The target is a cation transport ATPase from Pasteurellaceae.

Target sequence: MAIKLQLDGLHCSNCVKSVEKVLNAVSGVTQAIVTLENQTAIVEGDVDAEDLIAAVEDIGFEAKLA

Starting minibinder: SEIEAVIDTKADIIKEVDGEVGEIARDMFKTLLNSGELTFDTIVATTRATRRMLTERNGETERTRAVIKRFQKGTKDLIMLVNP

Predicted complex (target, then binder):
């Protein structure tokens, strides 16, 4: 099952890498792919969306369910 | 230094709600900086730990939420200074 997040504040590839890194570190995540073009993340795994949003917010970006 | 200024600002933001948690956060960040261990991973872990301490002691109120958001924005600044 995949969770789709709408992100805000992503302006560079380092931002994409940072968000992917923190999402992949969440327990239960098997894959996280961030797309800069439309600022979205597709996250697969057995994980709560709340945990994903908190992880992104902890590095200073905004996230919400898409 | 610029990094120390950001750390101090972030700690002061937390102290608006809880002085003890704010000083713990300051000490954690400065210890990491002084030991050469202030990295992306440790900055994120320390931000998460500070947020959890603040909410555990003070609850998830509108005030704590607002302070946490300001604190989180400073983490982005800190990450960019360490790994531009």

All structures and binding effects here are computed estimates, untested by experiment.

Q: Binder Arg48 grazes target Asp58, Gln72 contacts target Glu57 and Asp58, and Lys76 rests on target Gly60 and Phe61. Do R48L, Q72M and K76S predict a stronger binder or a weaker one?

A: A much weaker one, with no reliable docking. Losing polar groups beside an acidic patch may be responsible. The start remains the working design.

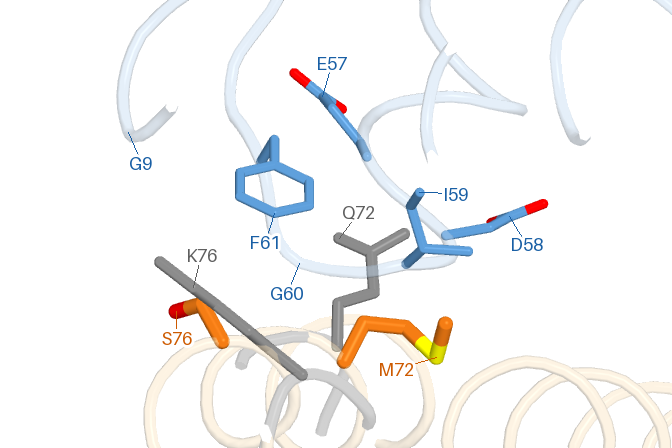
Q72M and K76S near target Glu57 to Phe61, with old side chains gray, new ones orange and target residues blue. Throughout, dashed lines are the polar contacts of just the one model drawn; a bond that most other predictions lack is treated as absent in the text.

Q: Binder Val44 packs against target Ile59, and Arg51 forms a salt bridge with target Asp58. Up, down or flat: predicted binding after V44N and R51H?

A: Far down, and both are dropped. The model finds no convincing complex, perhaps because polar asparagine suits the greasy Ile59 poorly.

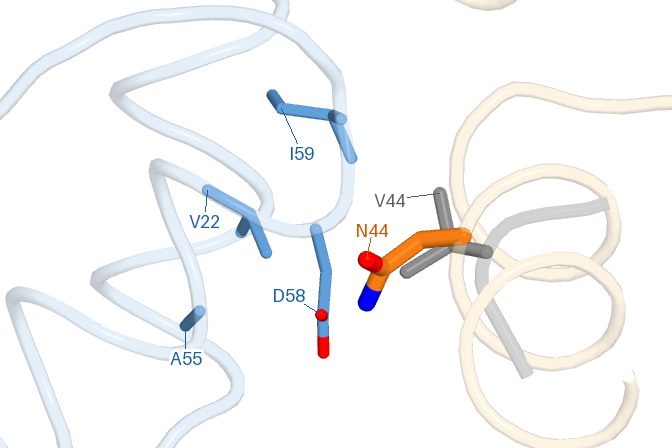
V44N beside target Val22, Ala55, Asp58 and Ile59.

Q: Binder Asp41 pairs with target Lys21, Arg51 pairs with target Asp58, and Glu60 has no steady partner. What do D41W, R51M and E60D do to predicted affinity?

A: They raise it greatly, giving a new working design. Trp41 lies against target Lys21 and Ala25, and Met51 against Asp58, while Asp60 stays unengaged. Binder Arg48 takes over the Asp58 salt bridge and Lys73 gains one with target Glu62, though Val44 and Thr47 lose their contacts. Broader packing with renewed charge pairing may explain the gain, but no mutation can be credited alone.

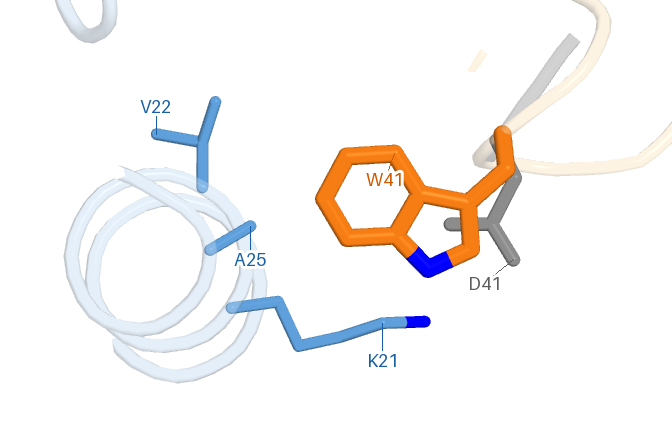
D41W beside target Lys21, Val22 and Ala25.

Q: Binder Lys73 bonds to target Glu62 and the Gly60 backbone, Lys76 contacts target Ile59 and Phe61, and Met80 packs against target Asn14 and Cys15. Is the K73A, K76W, M80Q variant modeled as stronger or weaker?

A: Much weaker, without a dependable binding position, so it is set aside. Alanine cannot make lysine's side-chain bonds, and tryptophan may crowd the target.

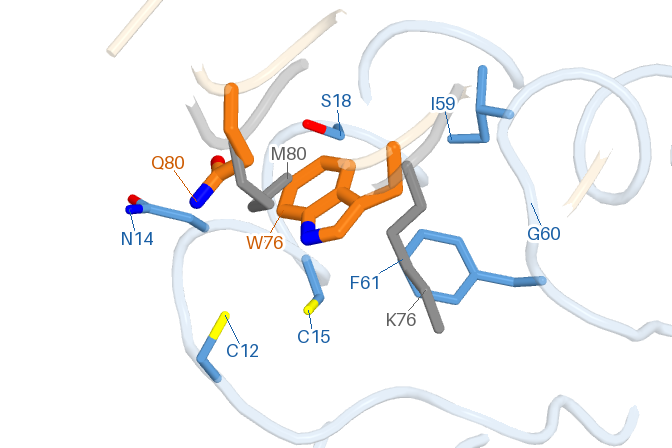
K76W and M80Q near target Asn14, Cys15 and Phe61.

Q: Binder Arg48 pairs with target Asp58, Lys76 meets target Ile59 and Phe61, and Asn83 brushes target Asn14. Which way does predicted binding go after R48F, K76L and N83F?

A: Sharply down, and none is kept. Docking becomes uncertain, plausibly in part because phenylalanine offers Asp58 no countercharge.

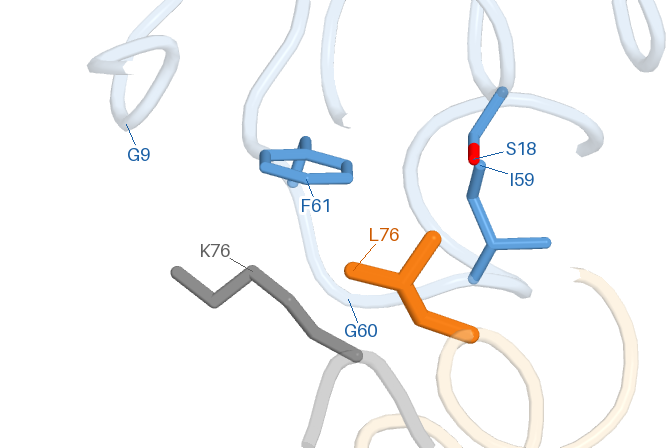
K76L near target Gly9, Gly60 and Phe61.

Q: Binder Phe40 sits against target Ser18 and Lys21, Lys69 pairs with target Glu57 and Glu62, and Lys73 holds target Gly60 and Glu62. How do F40L, K69P and K73I affect computed affinity?

A: They lower it greatly and are discarded. No credible complex emerges. Both of Glu62's partners are gone, and proline probably disrupts the binder's fourth helix.

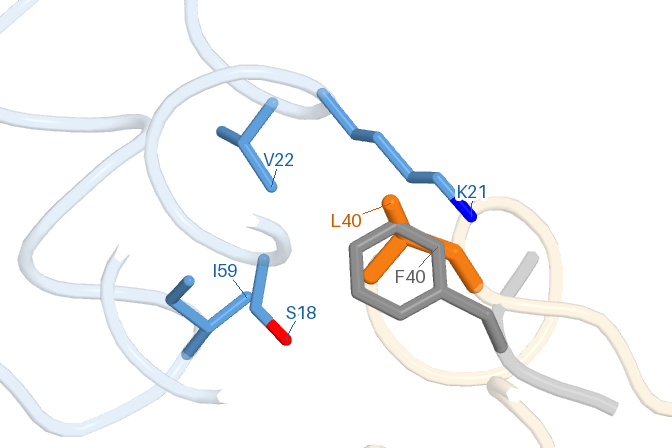
F40L beside target Ser18, Lys21, Val22 and Ile59.

Q: Binder Arg63 and Val82 have no steady target contacts. Do R63E and V82I give a stronger or weaker predicted binder?

A: A stronger one, which becomes the working design. Neither new residue engages the target, but binder Lys76 gains a hydrogen bond to the backbone of target Gly9, and Pro84 gains a backbone bond to target Asn14. The effect is presumably indirect.

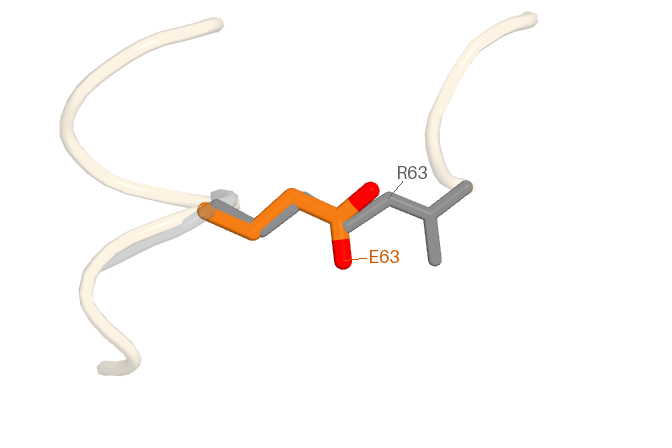
R63E, with no target residue close enough to draw.

Q: Binder Phe40 contacts target Ser18 and Lys21, Gln72 hydrogen-bonds to the target's Glu57 backbone, and Pro84 bonds to target Asn14. Up, down or flat: modeled binding after F40Q, Q72H and P84M?

A: Far down, with no trustworthy placement, so the working design stands. Glutamine may be a poor substitute for the ring at 40, and histidine may miss the backbone bond.

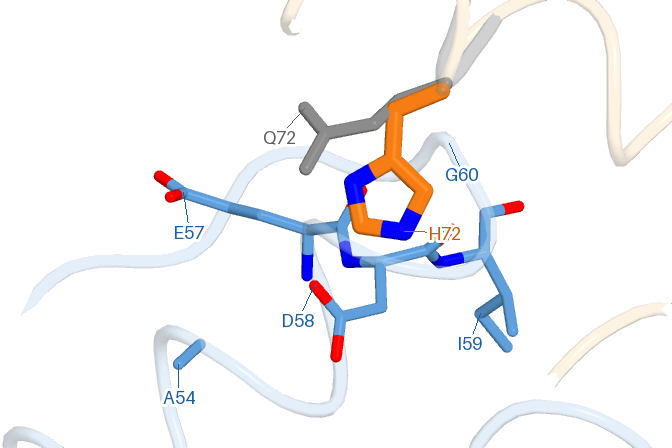
Q72H laid onto the earlier design's pose, near target Glu57, Asp58 and Gly60.

Q: Binder Arg48 pairs with target Asp58, and Thr75 packs against target Ile59. What do R48K and T75A do to expected affinity?

A: They cut it heavily and are dropped. Lys48 keeps the salt bridge and Ala75 still meets Ile59. However, binder Lys69 loses target Glu62, and Lys73 and Lys76 lose their bonds to target Gly60 and Gly9. The binder may have shifted, so even conservative mutations can be costly.

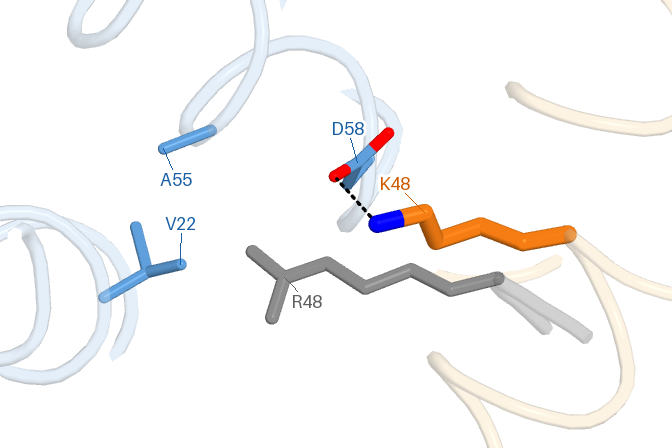
R48K near target Val22, Ala55 and Asp58.

Q: Binder Trp41 covers target Lys21 and Ala25, and Gln72 contacts target Glu57 and Asp58. Is the W41E, Q72R variant predicted to be stronger or weaker?

A: Much weaker, and it is not kept. Glu41 forms a salt bridge with Lys21, and Arg72 with Glu57 and Asp58. Yet the tryptophan packing disappears, along with both salt bridges of binder Lys69 and the bond from Lys73 to target Gly60. The new charge pairs apparently cannot repay those losses.

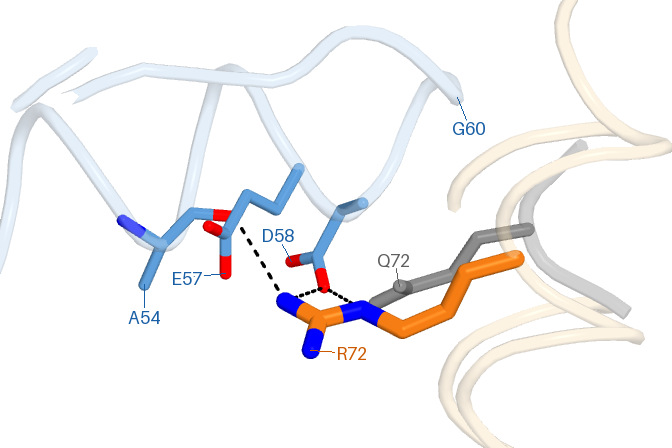
Q72R beside target Ala54, Glu57, Asp58 and Gly60.

Q: Binder Lys10, in the first helix, has no steady target contact. Does predicted binding rise, fall or hold after K10M?

A: It rises, and Met10 joins the working design. It makes no steady contact either, and binder Thr75 and Lys76 lose contacts with target Ile59. The interface does not explain this gain.

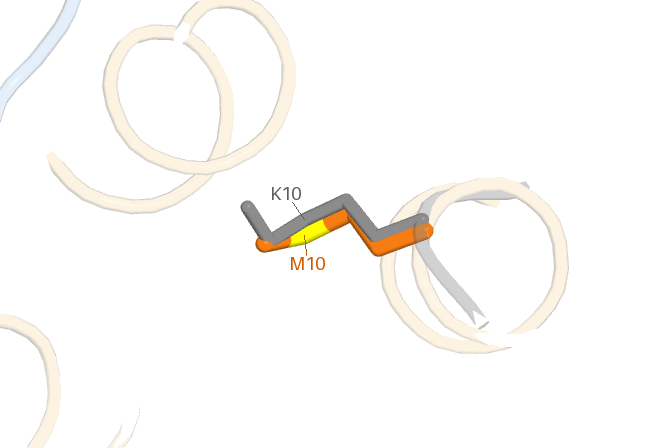
K10M, with no target residue within drawing range.

Q: Binder Asp12 has no steady target partner, while Met51 rests on target Asp58. What do D12E and M51V do to modeled affinity?

A: They lower it, so neither stays. Glu12 remains unengaged, Val51 loses Asp58, and binder Gln72 stops packing against target Glu57. Valine is probably too short to reach its neighbor.

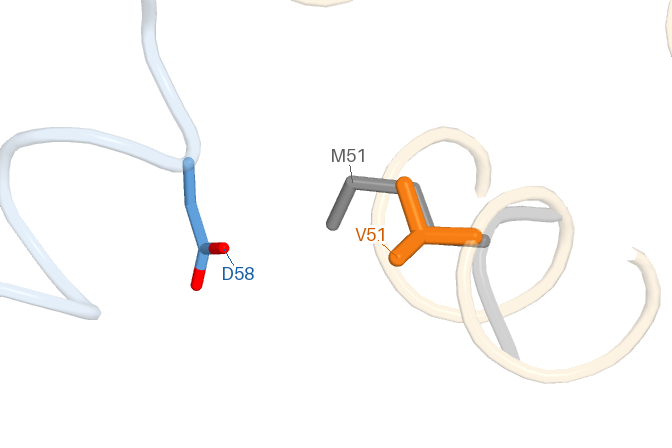
M51V near target Asp58.

Q: Binder Met51 touches target Asp58, and Lys73 bonds to target Gly60 and Glu62. Do M51R and K73G predict a stronger binder or a weaker one?

A: A far weaker one, which is set aside. Arg51 regains its salt bridge with Asp58, but Gly73 only skims Gly60, and binder Lys69 loses target Glu57. Glycine removes both of Lys73's bonds and may loosen the helix, likely outweighing the restored pair.

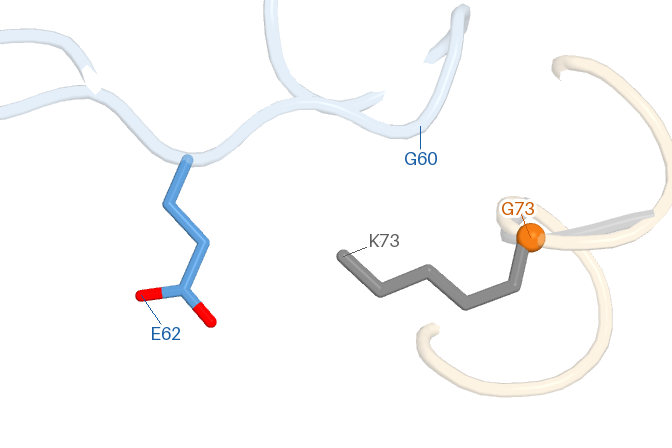
K73G near target Gly60 and Glu62.

Q: Binder Lys76 bonds to the target's Gly9 backbone and lies along Gly60 and Phe61, while binder Ile79 packs against target Ile59. Up, down or flat: computed binding after K76F and I79L?

A: Far down, and both are dropped. Leu79 keeps Ile59 and Phe76 meets target Cys15 and Phe61, but the Gly9 bond is gone and binder Met80 loses Cys15. This site seems to favor a slender chain with a hydrogen-bonding tip.

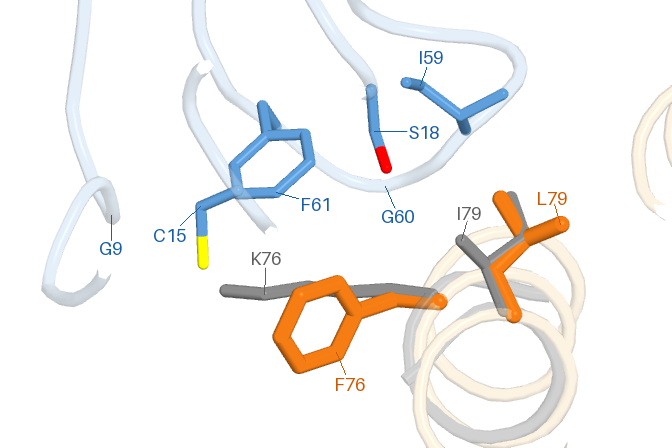
K76F and I79L near target Gly9, Cys15, Ile59 and Phe61.

Q: Binder Arg48 pairs with target Asp58, Lys76 contacts target Gly9, Gly60 and Phe61, and Met80 rests on target Asn14 and Cys15. What do R48Y, K76L and M80H do to predicted affinity?

A: They reduce it sharply, and the working design stands. The model cannot place the binder with confidence, possibly because tyrosine cannot form the salt bridge, nor leucine the Gly9 bond.

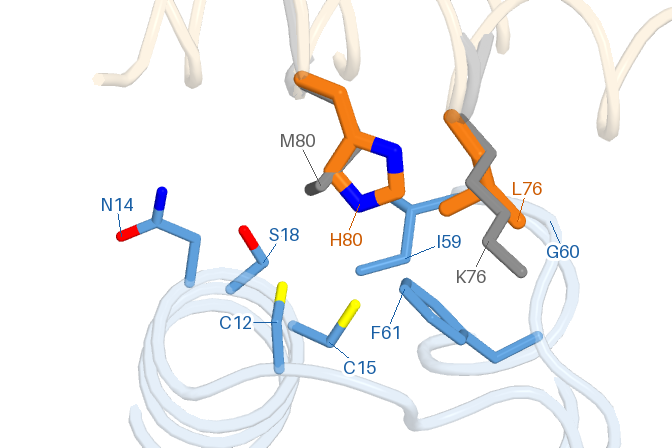
K76L and M80H laid onto the earlier design's pose, near target Asn14, Cys15 and Phe61.

Q: Binder Phe40 packs against target Ser18 and Lys21. Is the F40N variant expected to bind more strongly or more weakly?

A: Much more weakly, with no reliable docking, so Phe40 stays. This mutation comes alone, directly implicating the position. Together with the leucine and glutamine variants, it suggests that this target helix favors a broad aromatic surface.

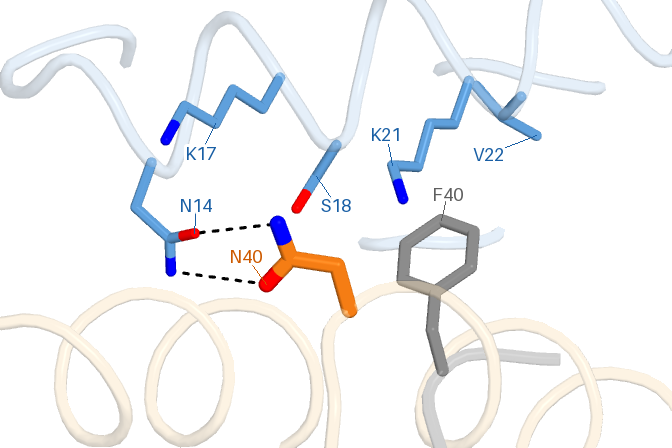
F40N beside target Ser18, Lys21 and Val22.

The best design carries K10M, D41W, R51M, E60D, R63E and V82I, and is predicted to bind far better than the start, with a confidently modeled interface.

Final sequence: SEIEAVIDTMADIIKEVDGEVGEIARDMFKTLLNSGELTFWTIVATTRATMRMLTERNGDTEETRAVIKRFQKGTKDLIMLINP

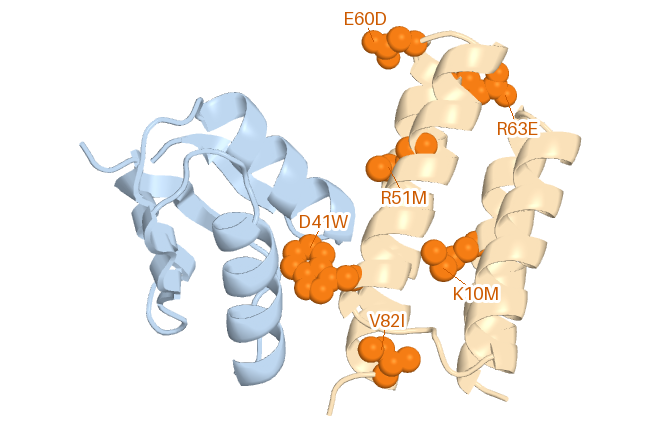
The final complex, with the target pale blue, the binder pale orange and side chains that differ from the start as orange spheres.

Q: What does this target want from a binder?

A: The predictions favor aromatic side chains at binder positions 40 and 41, covering target Ser18, Lys21 and Ala25. At the target's acidic patch, they favor Arg48 and the long, neutral Met51 against Asp58, Gln72 bonding to the Glu57 backbone, and Lys69 and Lys73 pairing with Glu62. Binder Lys76 lies along target Gly60 and Phe61 and bonds to Gly9. Nonpolar Ile79 and Met80 cover target Ile59, Asn14 and Cys15, while the binder's tail offers backbone bonds to Asn14.

They disfavor shrinking Phe40, replacing Arg48 or the interface lysines, putting proline or glycine in the fourth helix, and adding salt bridges at the expense of existing contacts. Apart from Phe40, these interface preferences are inferred from mutations made in groups.